# Nanobody substitutions against a Bifidobacterium DUF4065 domain-containing protein

The target is a DUF4065 domain-containing protein from Bifidobacterium.

Target sequence: MKSIQVANAFILRHGSDIDITNLVLNKLVYFAQVESLRETGKPLFEDKIEAWSYGPVEKDVYYTFRKYGRNRILKSEGETAKDEQALSVVDGTAKKYGFLTAFDLVGFSHRKNSAWKNVYREGENVEITNDAILASDDGLTFPKNTLASSLDEVNAKWQNTFRILRNA

Starting nanobody, numbered sequentially along the chain: QVQLQESGGGLVQSGGSLRLSCAASRNISSFSMMGWYRQAPGNQRELVASINDDGDPFYVDSVKGRFTISRDIAENTVYLQMNSLNPEDTAVYYCKGYISTRYRSHNYWGKGTQVTVSS

Predicted starting complex, target first:
Amino acid sequence: MKSIQVANAFILRHGSDIDITNLVLNKLVYFAQVESLRETGKPLFEDKIEAWSYGPVEKDVYYTFRKYGRNRILKSEGETAKDEQALSVVDGTAKKYGFLTAFDLVGFSHRKNSAWKNVYREGENVEITNDAILASDDGLTFPKNTLASSLDEVNAKWQNTFRILRNA
Amino acid sequence: QVQLQESGGGLVQSGGSLRLSCAASRNISSFSMMGWYRQAPGNQRELVASINDDGDPFYVDSVKGRFTISRDIAENTVYLQMNSLNPEDTAVYYCKGYISTRYRSHNYWGKGTQVTVSS
Repeated sequence: MKSIQVANAFILRHGSDIDITNLVLNKLVYFAQVESLRETGKPLFEDKIEAWSYGPVEKDVYYTFRKYGRNRILKSEGETAKDEQALSVVDGTAKKYGFLTAFDLVGFSHRKNSAWKNVYREGENVEITNDAILASDDGLTFPKNTLASSLDEVNAKWQNTFRILRNA
Repeated sequence: QVQLQESGGGLVQSGGSLRLSCAASRNISSFSMMGWYRQAPGNQRELVASINDDGDPFYVDSVKGRFTISRDIAENTVYLQMNSLNPEDTAVYYCKGYISTRYRSHNYWGKGTQVTVSS
């Protein structure tokens, strides 16, 4: 399906009660693709994702909703996703990422070993491929990097703690 | 309508401890995520810690090992235990709750409680 159909699903299902701006929407659409790839092995949409200065962007979604500027998006634009599996991914993505602010979502997309961080080159709008997403830490519950900084010592500490608790 | 009320803020000396509480007006087991943000003057409001509906905590690097988030479902309360405080922890601390269902998602903010750490 097309990325705009996924974007419209976020707006229609979750946009009345969370502050979905164009920036937030693009990150939610990106992370929906991440979640689909990790949960099902298949992309949610076929459209190309690019690495822009503020993180991953799908161009059609960005330009469709650019008219809102930094304001909350009030209305979907055209056809929405109707497939039950696609809507499950949209709802799961909203559940996982909708707590985070726009600032947090940008931070998550820029973190060490994110797909964006691994490919980003200033001024080039490099494609973030599905393989780049799968090779990254994007979407993992316990990433090697946090929102704040370098993760090597922190990741080892937290992973060992959770492994002990899970295996007990 | 969800209301979140923070308490437990105040003035403390460096190295001291505080426990913040966030009382919710509805059953906290219905939240997909709850947590704490903080805002120092001139800064963006930043995530400190969160806890999901499975009870799994998350902490930002600057507070790991010093802060502990927990919840008491029976009391509808989320706690932030803050140990080894330093002046850089001075901020207004906000409770945040997030409910996500297949038909709506909403973030709720508390009004904030001031934490001041003196040297």

Every structure and effect described here comes from a computed prediction of the complex, and none has been measured.

## Mutant 1: p.Tyr98Trp

Binder Tyr98, in CDR3, lies against target Ala94, Lys95, Gly98 and Phe99, and hydrogen bonds to the Ala94 backbone. The substitution is predicted to destabilize the complex severely, so the starting design remains the incumbent.

Tryptophan keeps Gly98 and Phe99 but loses Ala94 and Lys95. The binder shifts, its Ser105 leaving target Ile18 and its Asn107 losing a hydrogen bond to the target's Gly98 backbone. The larger ring probably does not fit this site.

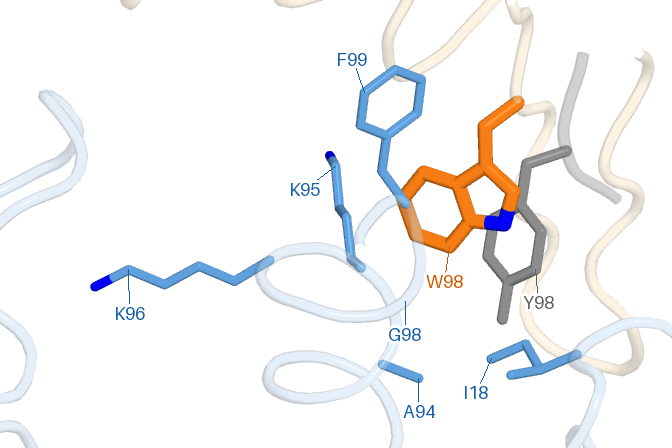
The p.Tyr98Trp site near target Ala94, Lys95, Gly98 and Phe99, with the old side chain gray, the new one orange and target residues blue. Here and below, any dashes link polar atoms that lie close in one sampled model; only those that persist from model to model count as bonds in the text.

## Mutant 2: p.Asp54Glu/p.Asp56Asn/p.Arg104Ile/p.His106Arg

Neither CDR2 aspartate has a steady partner. In CDR3, Arg104 forms a salt bridge with target Asp17, and His106 rests against the same residue. This set is expected to improve binding, and it becomes the incumbent.

In the shifted pose, Arg106 takes over the salt bridge and Ile104 only grazes Asp17. Glu54 and Asn56 make no lasting contact. Position 106 may be a better place from which to reach that carboxylate, though no substitution is isolated here.

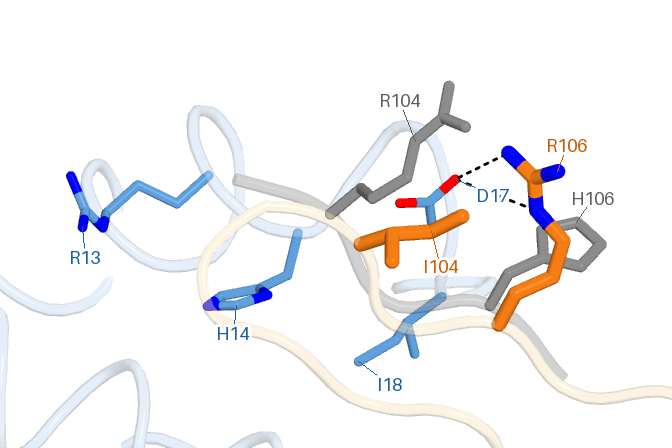
The p.Arg104Ile/p.His106Arg sites with target Arg13, His14, Asp17 and Ile18.

## Mutant 3: p.Asn52Leu/p.Asp53Glu/p.Lys96Gln/p.Arg106Lys

In CDR2, Asn52 brushes target Pro143 and Asp53 pairs with target Lys95. In CDR3, Lys96 lies against target Phe99 and hydrogen bonds to its backbone, while Arg106 pairs with target Asp17. The result is a large predicted affinity loss, and mutant 2 stays.

No reliable binding geometry emerges. Glu53 and Lys106 preserve charge but alter reach, and Gln96 removes a charge beside Phe99. Any of these could be responsible.

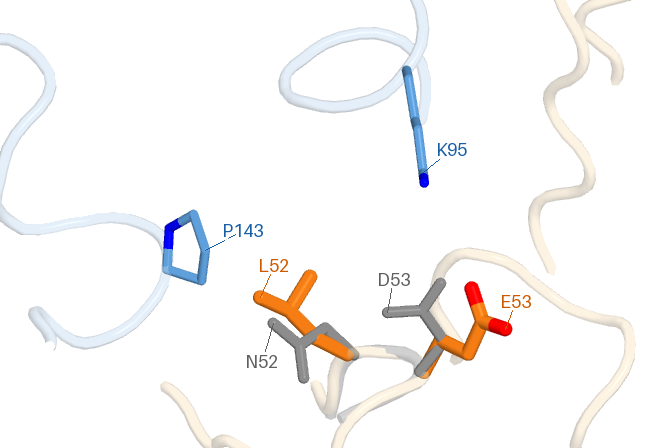
The p.Asn52Leu/p.Asp53Glu sites with target Lys95 and Pro143.

## Mutant 4: p.Ser32Gly/p.Ser50His/p.Lys96Arg/p.Ser100Asp

Ser32 in CDR1 lightly touches target Lys95, and Ser100 in CDR3 sits against it. Ser50 in CDR2 and Lys96 in CDR3 both contact target Phe99. Together the substitutions strongly destabilize the modelled complex and are dropped.

The binder cannot be placed with confidence. His50 and Arg96 both add bulk around Phe99, so crowding is one plausible cause.

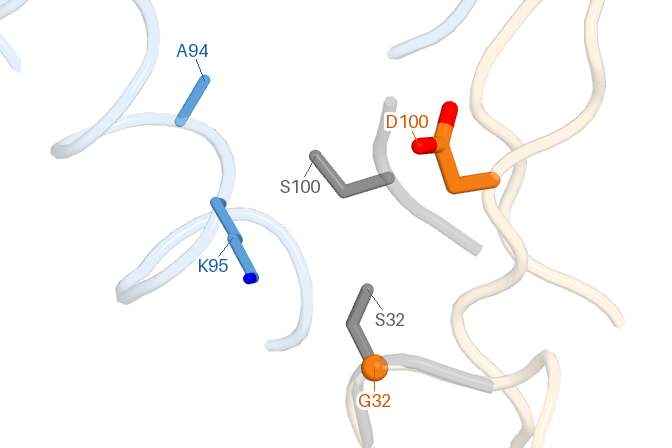
The p.Ser32Gly/p.Ser100Asp sites with target Ala94 and Lys95.

## Mutant 5: p.Asn56Trp/p.Phe58Ile/p.Arg102Glu/p.Ser105His

Binder Asn56 and Arg102 have no steady contacts, whereas Phe58 in CDR2 meets target Phe108 and Phe142. Ser105 in CDR3 hydrogen bonds to target His14, lies against Ile18 and makes a backbone hydrogen bond with Asp17. The set is expected to weaken binding greatly, leaving the incumbent in place.

There is no dependable structure to inspect. Losing the aromatic ring at 58 or enlarging the closely held serine could each do harm.

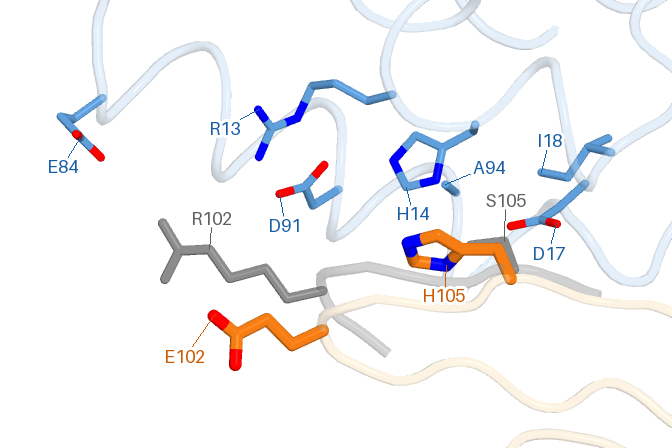
The p.Arg102Glu/p.Ser105His sites with target Arg13, His14, Asp17 and Ile18.

## Mutant 6: p.Gly35Ser/p.Asp53Gly/p.Asn56Tyr/p.Arg106Ile

Gly35 in CDR1 just reaches target Phe99, and binder Asn56 has no regular partner. Asp53 and Arg106 form salt bridges to target Lys95 and Asp17, respectively. Predicted affinity falls steeply, and the variant is set aside.

Its placement is uncertain. Neither glycine nor isoleucine can form a salt bridge, which is a likely explanation, although the other substitutions may contribute.

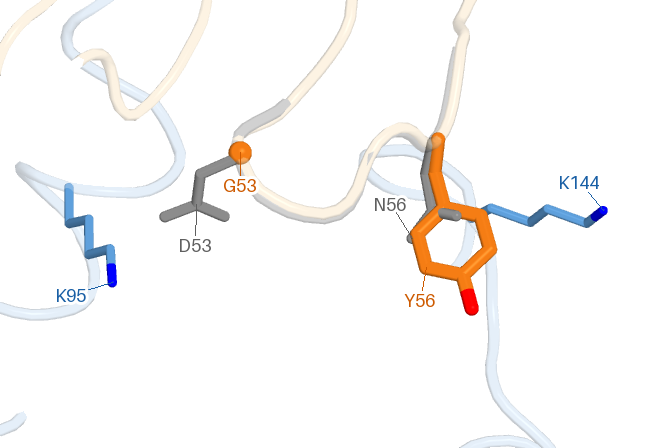
The p.Asp53Gly/p.Asn56Tyr sites with target Lys95 and Lys144.

## Mutant 7: p.Met33Ala

Met33 in CDR1 contacts target Phe99 and Phe142. Shortening it is predicted to destabilize the complex, so methionine stays.

Alanine still touches Phe99 but no longer reaches Phe142. As the pose shifts, binder Ile104 and Arg106 settle against target Asp17. Binder Ser105 moves against target His14 but loses its backbone hydrogen bond with Asp17. These new contacts apparently cannot replace a long, nonpolar side chain that reaches both rings.

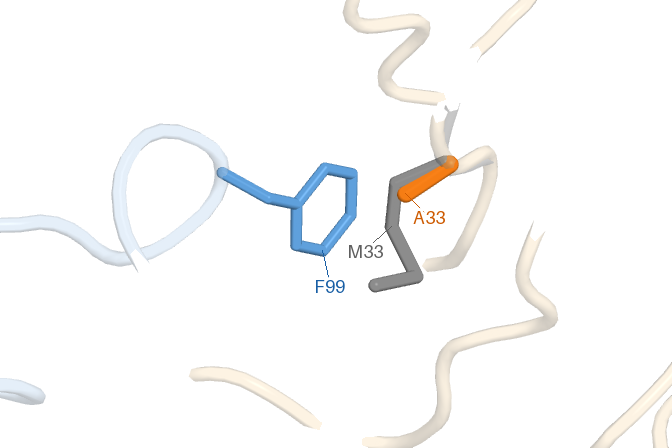
The p.Met33Ala site with target Phe99.

## Mutant 8: p.Ser32Lys

Ser32 makes only glancing contact with target Lys95. Lysine here is expected to weaken binding sharply and is not kept.

The prediction yields no trustworthy arrangement. A long, positive side chain beside Lys95 probably brings repulsion or crowding, and it might disturb the salt bridge from binder Asp53.

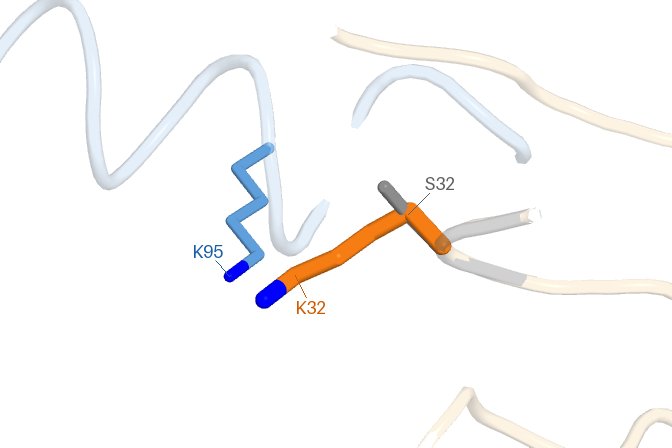
The p.Ser32Lys site with target Lys95.

## Mutant 9: p.Tyr98Val

In the incumbent, Tyr98 hydrogen bonds to the target's Ala94 backbone and covers Lys95, Gly98 and Phe99. The valine variant shows a large predicted affinity loss, and mutant 2 stands.

No convincing complex forms in the model. Valine is short and branched, and probably cannot cover the surface that a flat ring does. With the tryptophan result, this suggests that size and shape matter here.

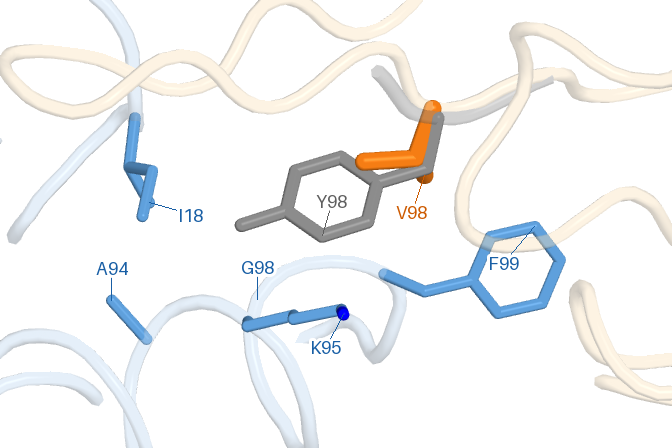
The p.Tyr98Val site with target Ala94, Lys95, Gly98 and Phe99.

## Mutant 10: p.Ile104Gly

Ile104 in CDR3 only skims target Asp17. Removing its side chain is predicted to stabilize the complex, and this mutant becomes the incumbent.

Gly104 lightly touches target Arg13 and His14. The pose shifts, bringing binder Tyr98 against target Ala94 and binder Arg106 into fuller contact with target Asp17. Binder Ser105 loses its backbone hydrogen bond with Asp17, and binder Asn107 loses its bond to the target's Gly98 backbone. Glycine's small size and flexibility may let the loop seat its more important side chains better.

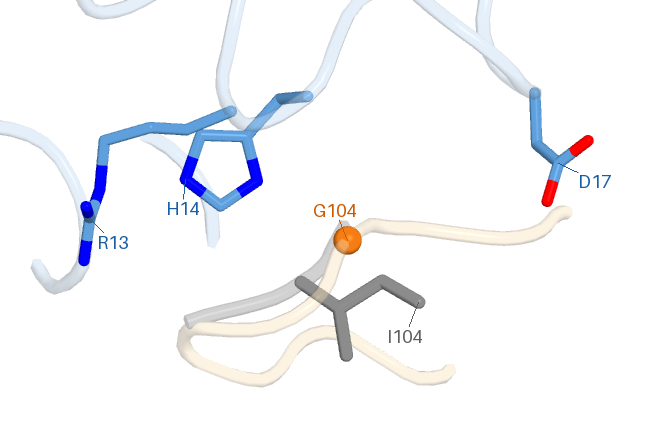
The p.Ile104Gly site with target Arg13, His14 and Asp17.

## Mutant 11: p.Ser32Gly/p.Asp53Asn/p.Thr101Asn/p.Asn107Leu

Binder Ser32 now rests against target Lys95, which also pairs with binder Asp53. In CDR3, Thr101 grazes target His14, and Asn107 grazes target Ile18 and Gly98. The combination is expected to weaken binding greatly, so mutant 10 stays.

Gly32 and Asn53 both lose Lys95. Asn101 still brushes His14, and Leu107 gains firmer contact with Ile18. The shifted pose also costs binder Leu47 its backbone hydrogen bond with target Asp104, and binder Tyr98 its packing against target Ala94. Releasing Lys95 plausibly outweighs the added nonpolar contact, but the effects cannot be separated.

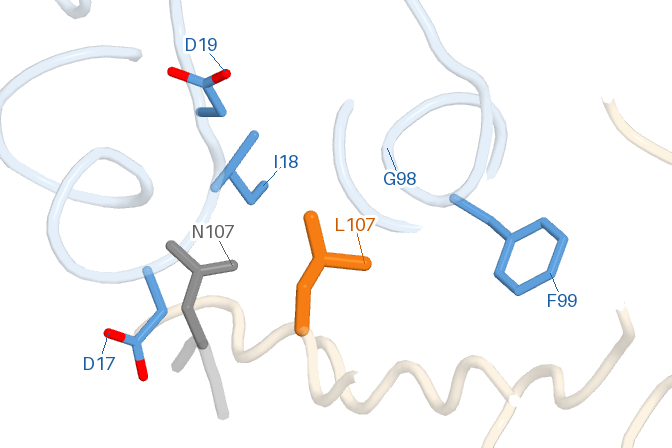
The p.Asn107Leu site with target Asp17, Ile18 and Gly98.

## Mutant 12: p.Asn56Asp

Asn56 in CDR2 is marginally in touch with target Pro143. Restoring the original aspartate leaves predicted affinity about level, and the incumbent keeps Asn56.

Aspartate makes the same faint contact, so charge seems to matter little at this edge. That also suggests p.Asp56Asn contributed little to mutant 2.

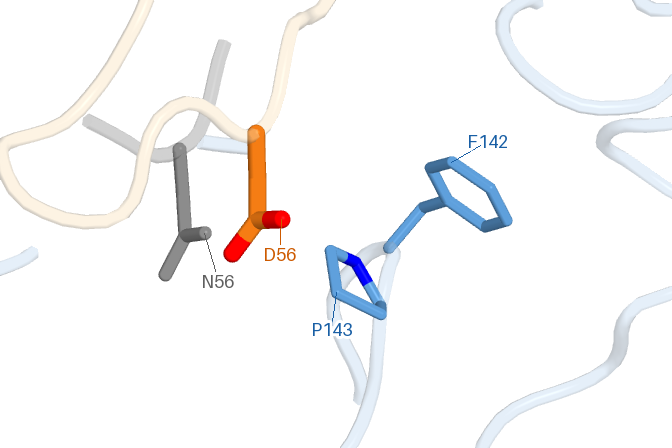
The p.Asn56Asp site with target Phe142 and Pro143.

## Mutant 13: p.Ser100Met/p.Tyr103Trp/p.Ser105Met/p.Asn107Ile

All these positions are in CDR3. Ser100 lies against target Lys95, and Ser105 hydrogen bonds to target His14 beside Ile18. Tyr103 brushes target Arg13, while Asn107 brushes target Ile18 and Gly98. The modelled complex is strongly destabilized, and the set is discarded.

No pose is reliable enough to show new contacts. Methionine cannot reproduce the Ser105 hydroxyl bond, and the added bulk may keep the loop from seating.

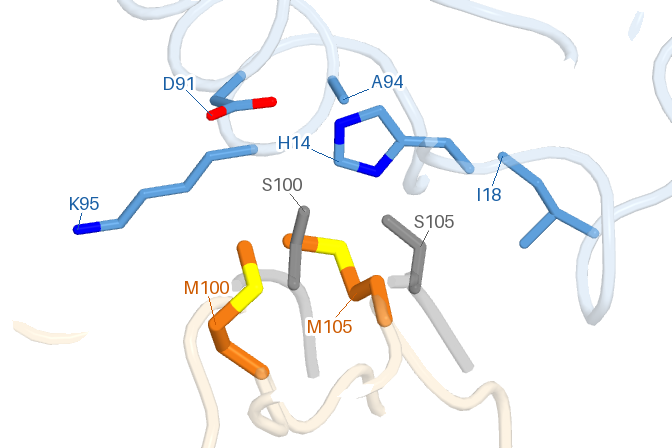
The p.Ser100Met/p.Ser105Met sites with target His14, Ile18, Ala94 and Lys95.

## Mutant 14: p.Gly35Leu/p.Ser50Gly/p.Gly104Leu/p.Asn107Arg

Binder Gly35 skims target Phe99, and binder Ser50 sits against it. In CDR3, Gly104 lightly touches target Arg13 and His14, as Asn107 does Ile18 and Gly98. These substitutions are expected to weaken binding severely, and none is kept.

The binder's position is unresolved. Leu35 may crowd Phe99, and Leu104 restores bulk where removing it helped, but neither is tested alone.

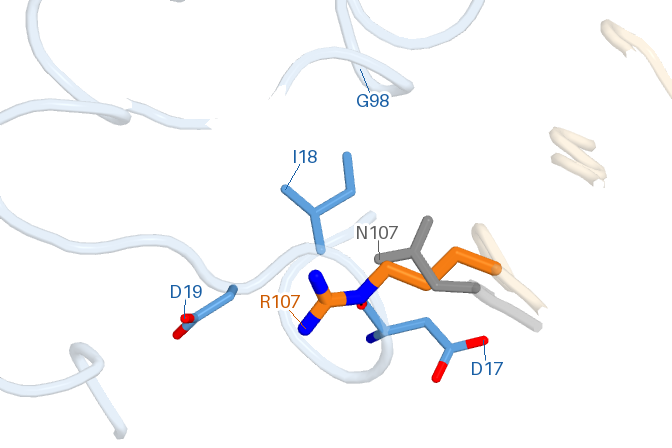
The p.Asn107Arg site with target Asp17, Ile18, Asp19 and Gly98.

## Mutant 15: p.Ser50Asp/p.Asp53Met/p.Thr101Val/p.Arg106Phe

Binder Ser50 contacts target Phe99, and binder Thr101 just reaches target His14. Asp53 and Arg106 hold the salt bridges to target Lys95 and Asp17. The variant gives a large predicted affinity loss, so the incumbent is unchanged.

The model finds no credible docking. As in mutant 6, both charge pairs are removed, and here a carboxylate also arrives beside nonpolar Phe99. Either could explain the result.

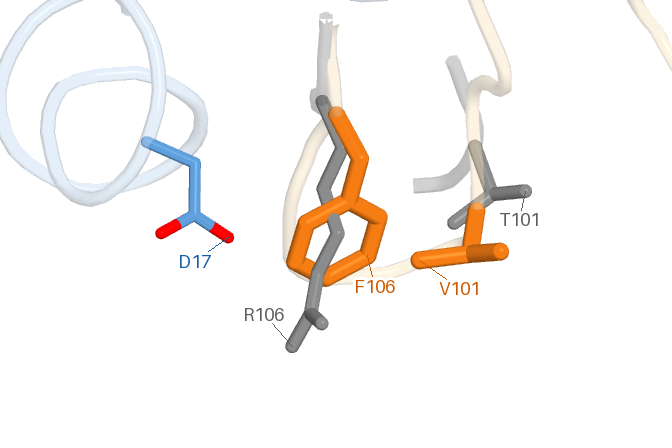
The p.Thr101Val/p.Arg106Phe sites with target Asp17.

## Mutant 16: p.Tyr98Phe

Binder Tyr98 covers target Ala94, Lys95, Gly98 and Phe99, with a hydrogen bond to the Ala94 backbone. Phenylalanine leaves the predicted stability of the complex essentially unchanged, and the incumbent retains tyrosine.

Phe98 gives up the hydrogen bond, keeps the packing and adds contact with target Ile18. Given the tryptophan and valine results, the six-membered ring appears to matter more than the hydroxyl.

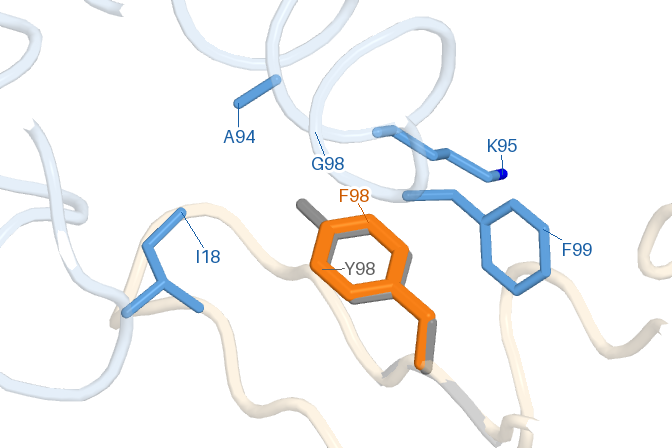
The p.Tyr98Phe site with target Ile18, Ala94, Lys95, Gly98 and Phe99.

## The resulting design

Mutant 10 is the best overall. Relative to the start it carries p.Asp54Glu/p.Asp56Asn/p.Arg104Gly/p.His106Arg, and it is predicted to bind far better, with a confidently modelled interface.

Final sequence: QVQLQESGGGLVQSGGSLRLSCAASRNISSFSMMGWYRQAPGNQRELVASINDEGNPFYVDSVKGRFTISRDIAENTVYLQMNSLNPEDTAVYYCKGYISTRYGSRNYWGKGTQVTVSS

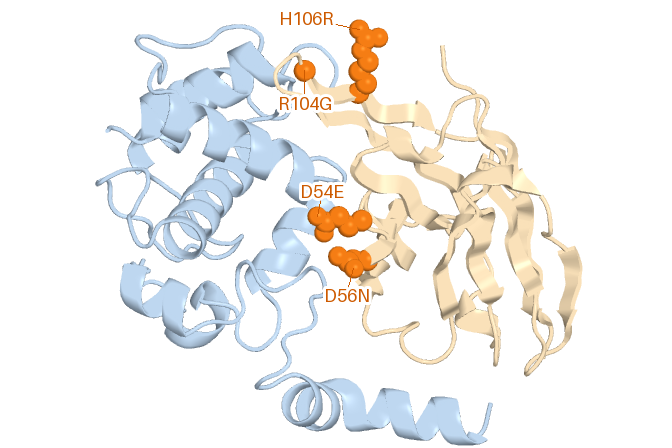
The whole final complex, with the target pale blue, the binder pale orange and side chains that differ from the start as orange spheres.

## What this target wants from a binder

The predictions favor close packing around target Phe99, a loop residue contacted by binder Met33, Tyr37, Ser50, Lys96 and Tyr98. Tyr37 and Lys96 also hydrogen bond to its backbone. Single substitutions support tyrosine or phenylalanine at 98 and a long, nonpolar side chain at 33 that also reaches target Phe142. Binder Phe58 extends this patch to target Phe108 and Phe142. In the framework, Tyr37 and the Leu47 backbone hydrogen bond to target Asp104, and Glu46 lies against target Phe103.

The favored design also has complementary charges, with binder Asp53 facing target Lys95 and binder Arg106 facing target Asp17. Small serines sit at 32 and 100 beside Lys95, and at 105 beside target His14 and Ile18. Support for the charge pairs and for Ser100 and Ser105 is less direct, because they were only changed in combinations. Glycine is preferred to isoleucine at 104, while 56 accepts asparagine or aspartate.

The predictions argue against tryptophan or valine at 98, alanine at 33 and lysine at 32. More tentatively, they disfavor removing the salt bridges or adding bulk at the small residues around target Phe99 and His14.